Target, a HigA2-like helix-turn-helix domain-containing protein: MSDEIYGSVWDALADTEQEAANLKARSALLFEIRKAVQGWGLSQEGAAKRLGLTRPRTNDLLRGKLAKFSLDALVNIAAAARLEIEIRVKDAA

Starting minibinder, 72 residues: RKEKFEKVYEYFLKQLKKLGLEKLREKVEEKFQELAEKIENDDDDDADDLFITLAFLIQEEIIKYAKALKKQ

Here is the predicted structure of the unmutated complex.
Amino acid sequence: MSDEIYGSVWDALADTEQEAANLKARSALLFEIRKAVQGWGLSQEGAAKRLGLTRPRTNDLLRGKLAKFSLDALVNIAAAARLEIEIRVKDAA
Amino acid sequence: RKEKFEKVYEYFLKQLKKLGLEKLREKVEEKFQELAEKIENDDDDDADDLFITLAFLIQEEIIKYAKALKKQ
Repeated sequence: MSDEIYGSVWDALADTEQEAANLKARSALLFEIRKAVQGWGLSQEGAAKRLGLTRPRTNDLLRGKLAKFSLDALVNIAAAARLEIEIRVKDAA
Repeated sequence: RKEKFEKVYEYFLKQLKKLGLEKLREKVEEKFQELAEKIENDDDDDADDLFITLAFLIQEEIIKYAKALKKQ
């Protein structure tokens, strides 16, 4: 999978490298969560029950409202979706 | 704020050209026009949050199409 696509819009949008790095990490998690949830083929209410979230919170997720989700929240939601997270860290070039 | 809008818009147009996905240009432009209208209409939504949502959704679409092209 080419990770180059995931990252560069956040460099253009963010004011700092720290903000950009945070957005990149959250974007990657939200993408995988949405992929899993959409693959379930459930109603919004069904997805909310399965994730253990309120309907408005699930609606925010399904509408891609990245700004409303902290990294902590996305990690917890990914776990609720039964996604396993593997973290790789490397030096920036 | 207008400066970020233009930077993000130009970034996506450049990426569409780089990936051979220029056919998505109209779709991207439509989404940015929708965002500009929401900002001008004094919606209750935070404009920065709208930029982030738009950027995420467009990037997601580009990733999905890029994967589909590689699969073929």

The site spans target residues Y6 to D15, the helical stretch from L23 to Q38, and R63 to A67. The binder meets it with helices 1 and 3. All structures and effects described here come from computation, not from experiment.

If A55->P, L57->A and E60->N are introduced into binder helix 3, predicted binding weakens sharply. No reliable complex emerges. In the starting design, A55 rests on target W10, E60 forms a salt bridge with target R34, and L57 is peripheral. Proline may distort the helix, and asparagine lacks the charge for that bridge.

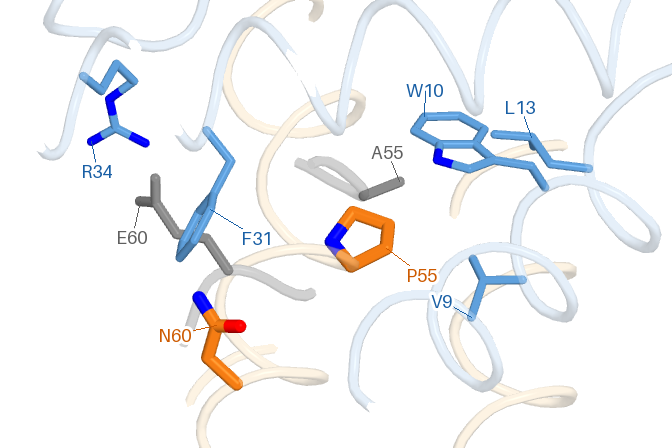
A55->P and E60->N near target W10, F31 and R34, with old side chains gray, new ones orange and target residues blue. The close-ups each come from a single predicted structure, whose polar contacts are dashed; only those that persist from model to model count as bonds in the text.

The predicted affinity of the K4->Y, Y11->N, F56->V mutant comes out behind the current lead, still the starting design. Binder Y4 gives up the salt bridge to target D15, though N11 hydrogen-bonds to target S8 and V9. The F56 ring lies against target W10, S27, L30, F31, R34 and G64, whereas valine reaches only W10 and L66, probably leaving that surface underfilled.

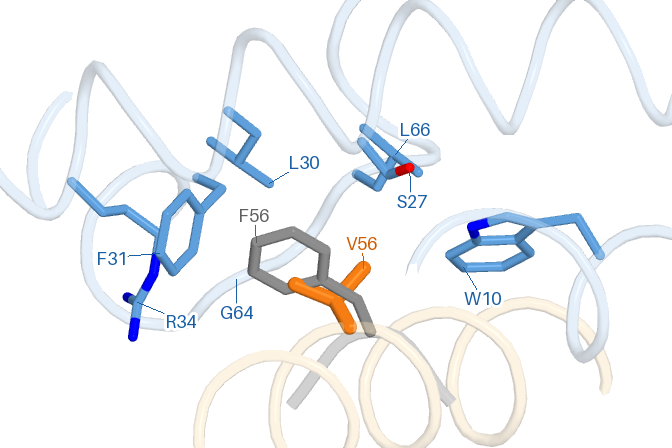
F56->V among target W10, L30, F31, R34 and L66.

The K4->L, I52->M, L57->N mutant's engagement with the target likely fades. Binder L4 trades the bridge to target D15 for contact with L13. M52 keeps target L23 and A67 but loses W10, L13 and L66. A new hydrogen bond from binder N57 to the target R63 backbone apparently cannot compensate.

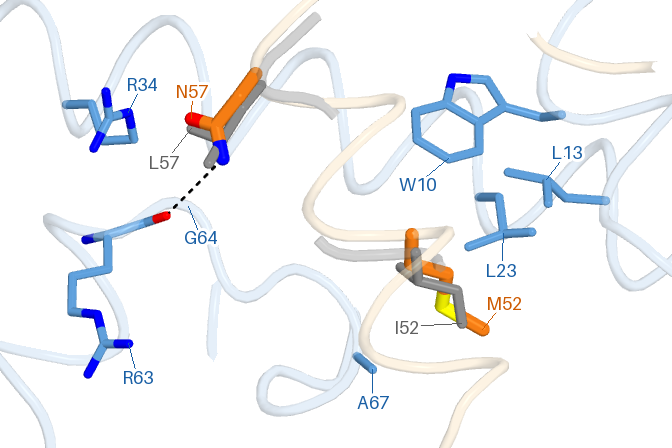
I52->M and L57->N near target W10, L23, R63 and A67.

The F12->L form of the binder is predicted to grip less tightly. On helix 1, phenylalanine touches target V9, while leucine finds no stable partner, suggesting that the ring's reach matters. Salt bridges appear from binder D42 to target R63 and K65 without rescuing the mutant.

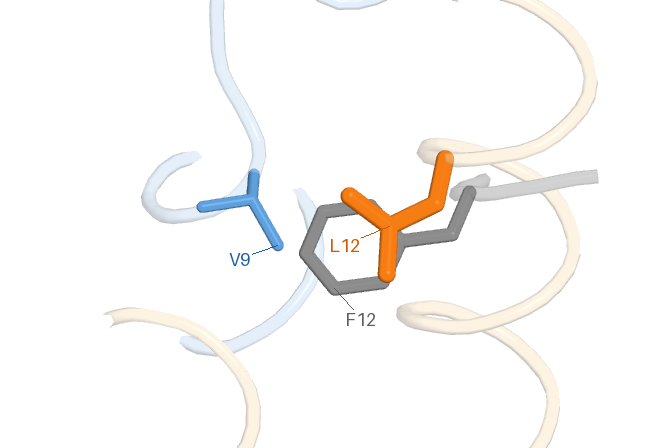
F12->L beside target V9.

Where V8->F, F12->M and L57->E are made, computed affinity drops steeply. Binder F8 touches target V9 as well as L13, M12 retains V9, and E57 stays peripheral. Elsewhere, binder I52 loses target L13 and F56 loses target W10. The bulk at position 8 may displace helix 3, although that substitution is not tested alone.

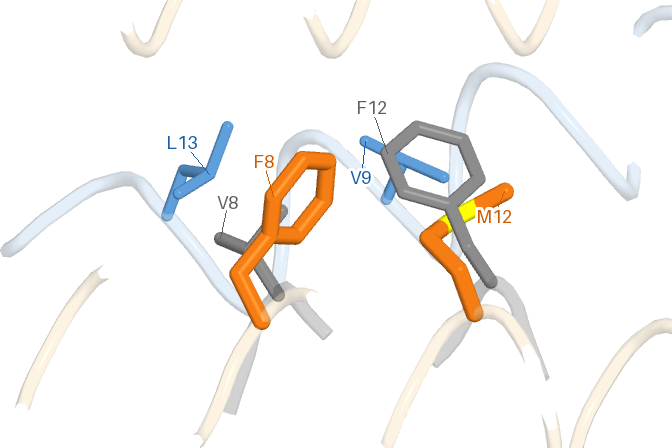
V8->F and F12->M beside target V9 and L13.

If I63->M is introduced, predicted binding stays about the same. Methionine keeps the helix 3 contacts with target Y6 and F31 and adds I5, while binder I52 loses target L23. Either hydrophobic side chain seems to serve here.

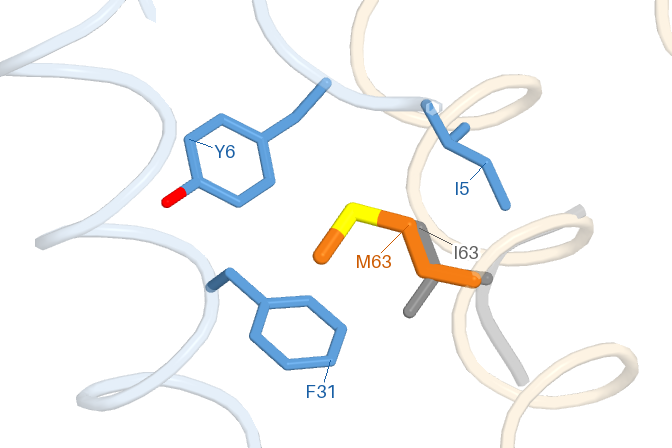
I63->M with target I5, Y6 and F31.

The modelled affinity of the F56->H, L57->E, I62->Y mutant comes out far behind the current lead. Its placement is too uncertain to assign contacts. Binder L57 and I62 only graze the target beforehand, so suspicion falls on putting a smaller, more polar ring into the largely hydrophobic seat of F56.

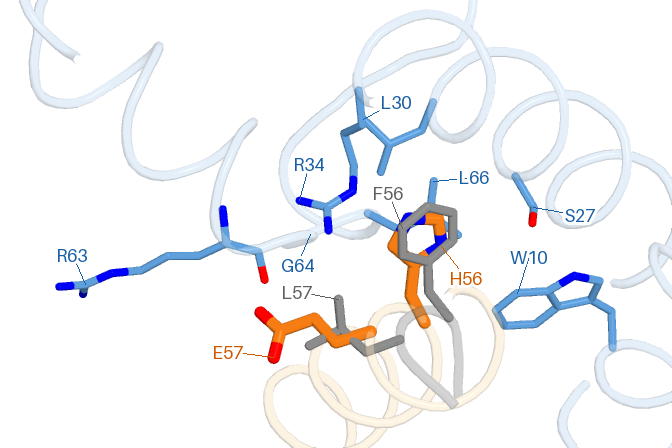
F56->H and L57->E overlaid on the earlier pose, near target W10, L30, R34 and R63.

The V8->K mutant's engagement likely weakens. Valine on helix 1 sits against target L13, and lysine makes no lasting contact. Binder I52 loses target L13 and L23, while F51 picks up L13 and Q59 reaches target W10. A long, charged side chain seems ill suited to this greasy patch.

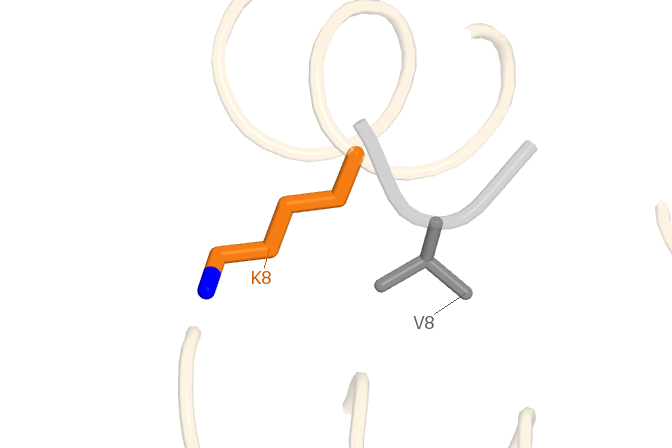
V8->K with the old binder overlaid on the new pose and no target residue close enough to draw.

The Q59->V form is expected to hold the target less tightly. Glutamine on helix 3 hydrogen-bonds to the target Y6 backbone, whereas valine offers only nonpolar contact with I5, Y6 and V9. Binder I52 also loses target L13 and A67. The missing bond or the shifted packing could be responsible, as could valine's poor fit in helices.

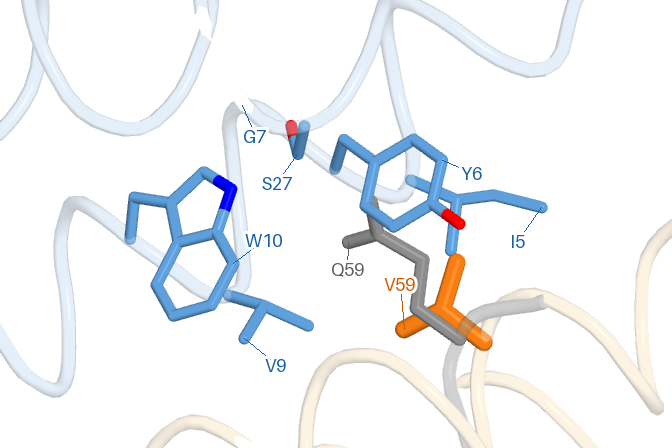
Q59->V near target I5, Y6, V9 and W10.

Where Y11->H, T53->V and E60->P are made, predicted affinity falls a long way. The model finds no convincing arrangement. In the current lead, binder Y11 contacts target S8 and V9, and T53 touches target K65. Proline at 60 removes the partner of target R34 and may also kink helix 3.

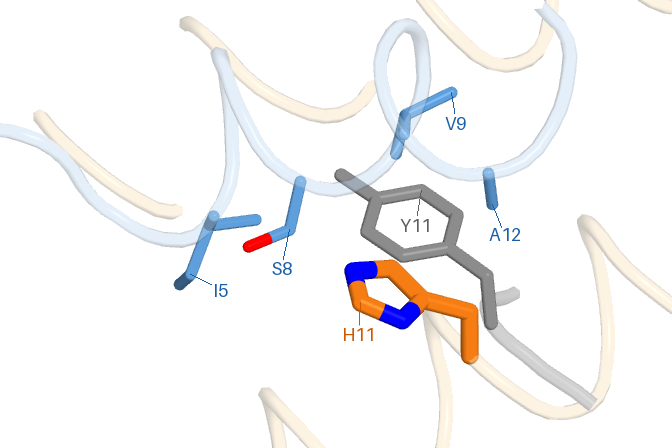
Y11->H near target S8, V9 and A12.

If V8->T, T53->N and I63->T are introduced, predicted binding improves. Binder N53 keeps the contact with target K65 and adds hydrogen bonds to the backbone of L66 and A67, a job that suits an amide. T8 only brushes target L13, T63 retains target F31 but not Y6, and binder Y11 gains a bond to the target G7 backbone. The N53 bonds are a plausible source of the gain, but no mutant isolates them. All three substitutions carry forward as the current lead.

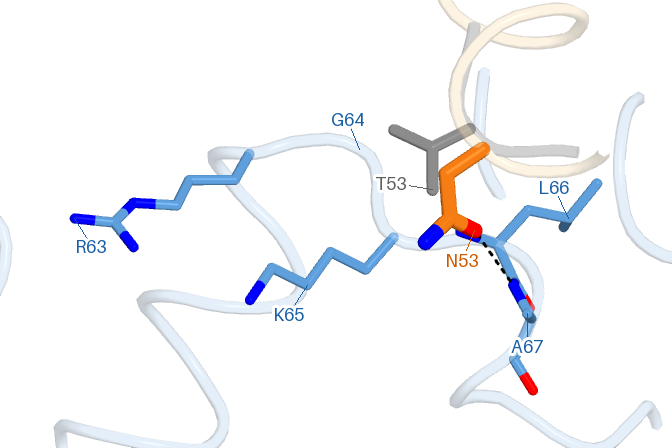
T53->N beside target K65, L66 and A67.

The computed affinity of the K7->V, F12->Y, F56->D mutant trails this new lead by a wide margin. No dependable pose is found. Beforehand, binder K7 touches target A12 and F12 touches target V9. Aspartate at 56 seems the likeliest problem, since it puts a short, charged group where a ring covers target W10, L30 and L66.

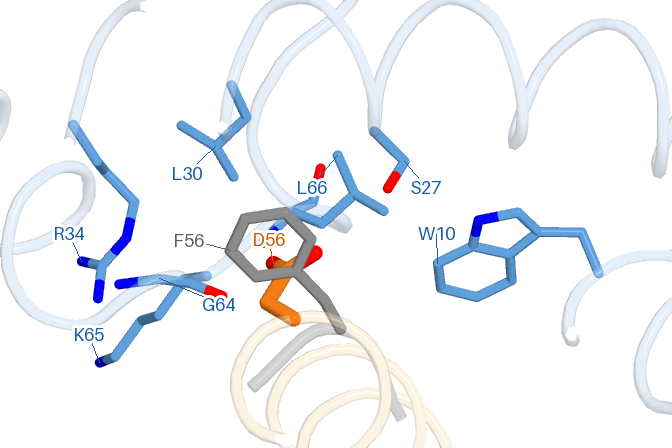
F56->D overlaid on the earlier pose, near target W10, L30, R34 and L66.

The K18->M, E60->H, K67->L mutant's engagement likely fades severely. Binder M18 loses the lysine's salt bridge to target E4 and its contact with I5. H60 still touches target F31 and hydrogen-bonds to R34, but the charge pairing is gone, and L67 has no steady partner. Losing both bridges may explain the drop.

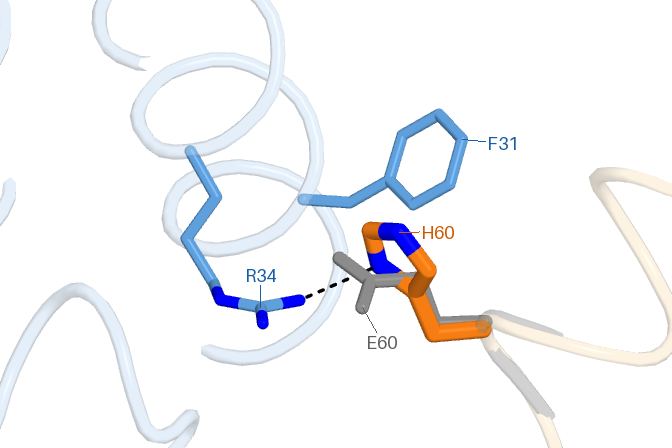
E60->H with target F31 and R34.

The K67->E form is predicted to grip about as tightly as the current lead. The substitution removes a like-charge pairing with target K35, but glutamate only skims K35 and F31 and forms no salt bridge. Charge at this end of helix 3 appears to matter little, and K67 stays.

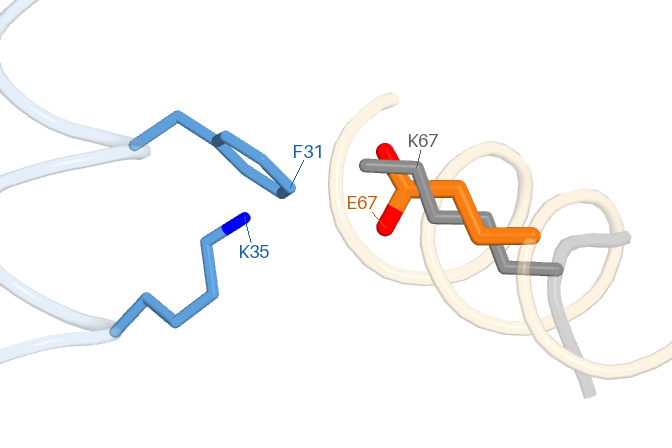
K67->E near target F31 and K35.

Where K7->R is made, modelled affinity climbs. Lysine on helix 1 merely leans on target A12, while arginine hydrogen-bonds to its backbone. The guanidinium group is a good donor for a carbonyl oxygen, which probably accounts for the gain. This mutant becomes the current lead.

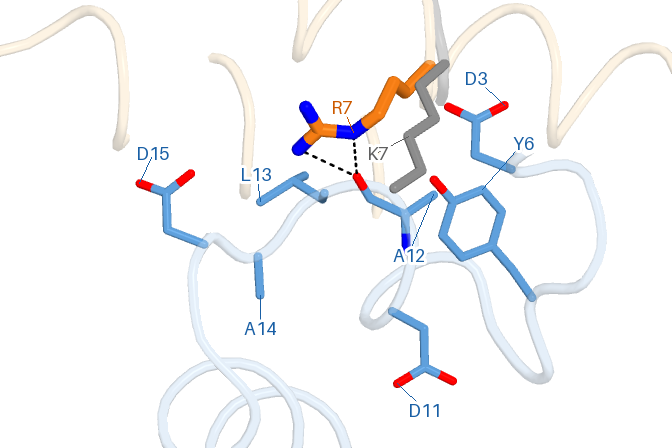
K7->R near target D11, A12 and D15.

If E10->D, F51->Y and F56->L are introduced, predicted binding deteriorates greatly. The complex can no longer be modelled with confidence. Binder E10 has no stable target contact to lose, but F51 rests on target L13, where a hydroxyl may be unwelcome. Leucine at 56 is hydrophobic, yet may lack the breadth of the ring.

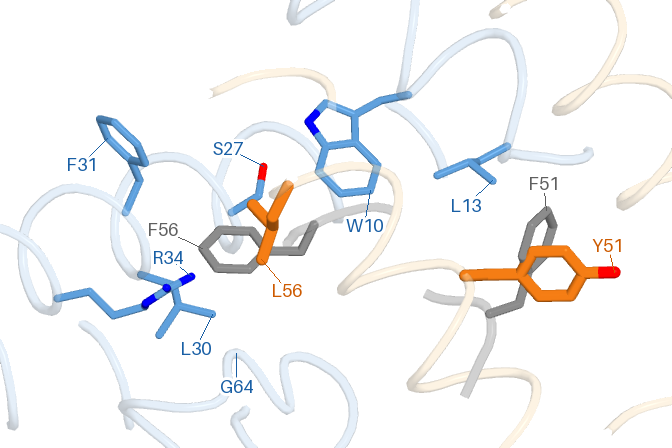
F56->L and F51->Y near target W10, L13, L30 and F31.

The predicted affinity of the Y11->M, L57->W, Q59->M mutant comes out far behind the current lead. Binder M11 keeps target S8 and V9 but loses Y6, A12 and the hydrogen bond to the V9 backbone. W57 loses target G64. M59 spreads from target V9 onto Y6 and W10, while binder F56 loses W10, so methionine may be crowding the ring.

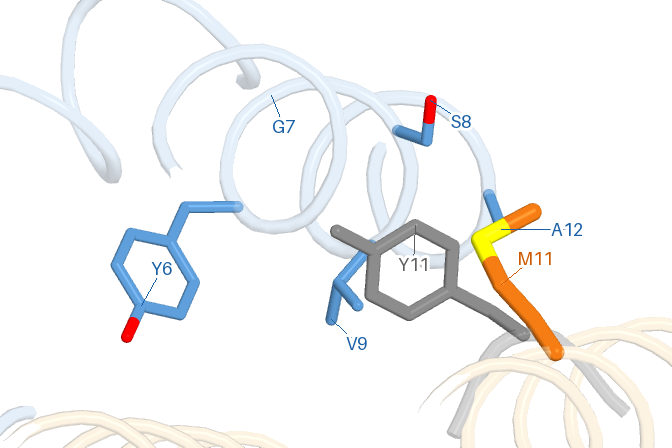
Y11->M near target Y6, S8, V9 and A12.

The best design overall carries K7->R, V8->T, T53->N and I63->T. Its interface is modelled with confidence, and it is predicted to bind far better than the starting design.

Final binder: RKEKFERTYEYFLKQLKKLGLEKLREKVEEKFQELAEKIENDDDDDADDLFINLAFLIQEEITKYAKALKKQ

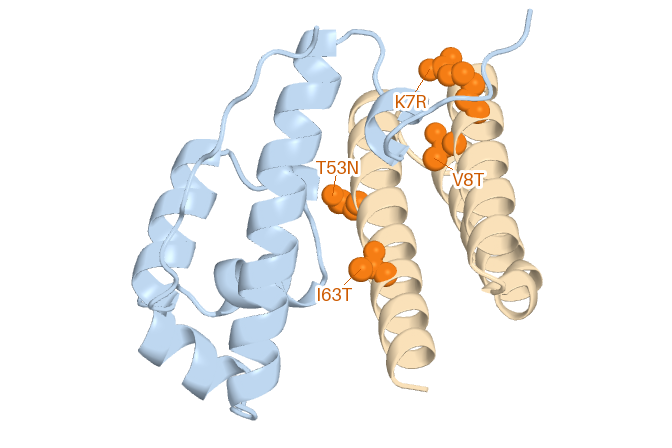
The whole final complex, with the target pale blue, the binder pale orange and side chains that differ from the start as orange spheres.

The predictions favor a hydrophobic center on binder helix 3: phenylalanine at 56 against target W10, L30, F31 and L66, isoleucine at 52 against target W10, L23, L66 and A67, and alanine at 55. Every mutant that replaces F56 fares worse, though each carries other substitutions too. On helix 1, they favor aromatic rings at 11 and 12 over target V9.

Around that center, the favored polar groups have definite partners. Binder R7 bonds to the target A12 backbone and N53 to the backbone of L66 and A67, while binder E60 pairs with target R34 and K4 with target D15. Glutamine is preferred to valine at 59, although its early bond to target Y6 is absent from the final model. Binder positions 63 and 67 look tolerant, and position 8 seems to suit a small side chain. The predictions argue against proline in helix 3, lysine at 8, leucine at 12, and smaller or polar replacements at 56.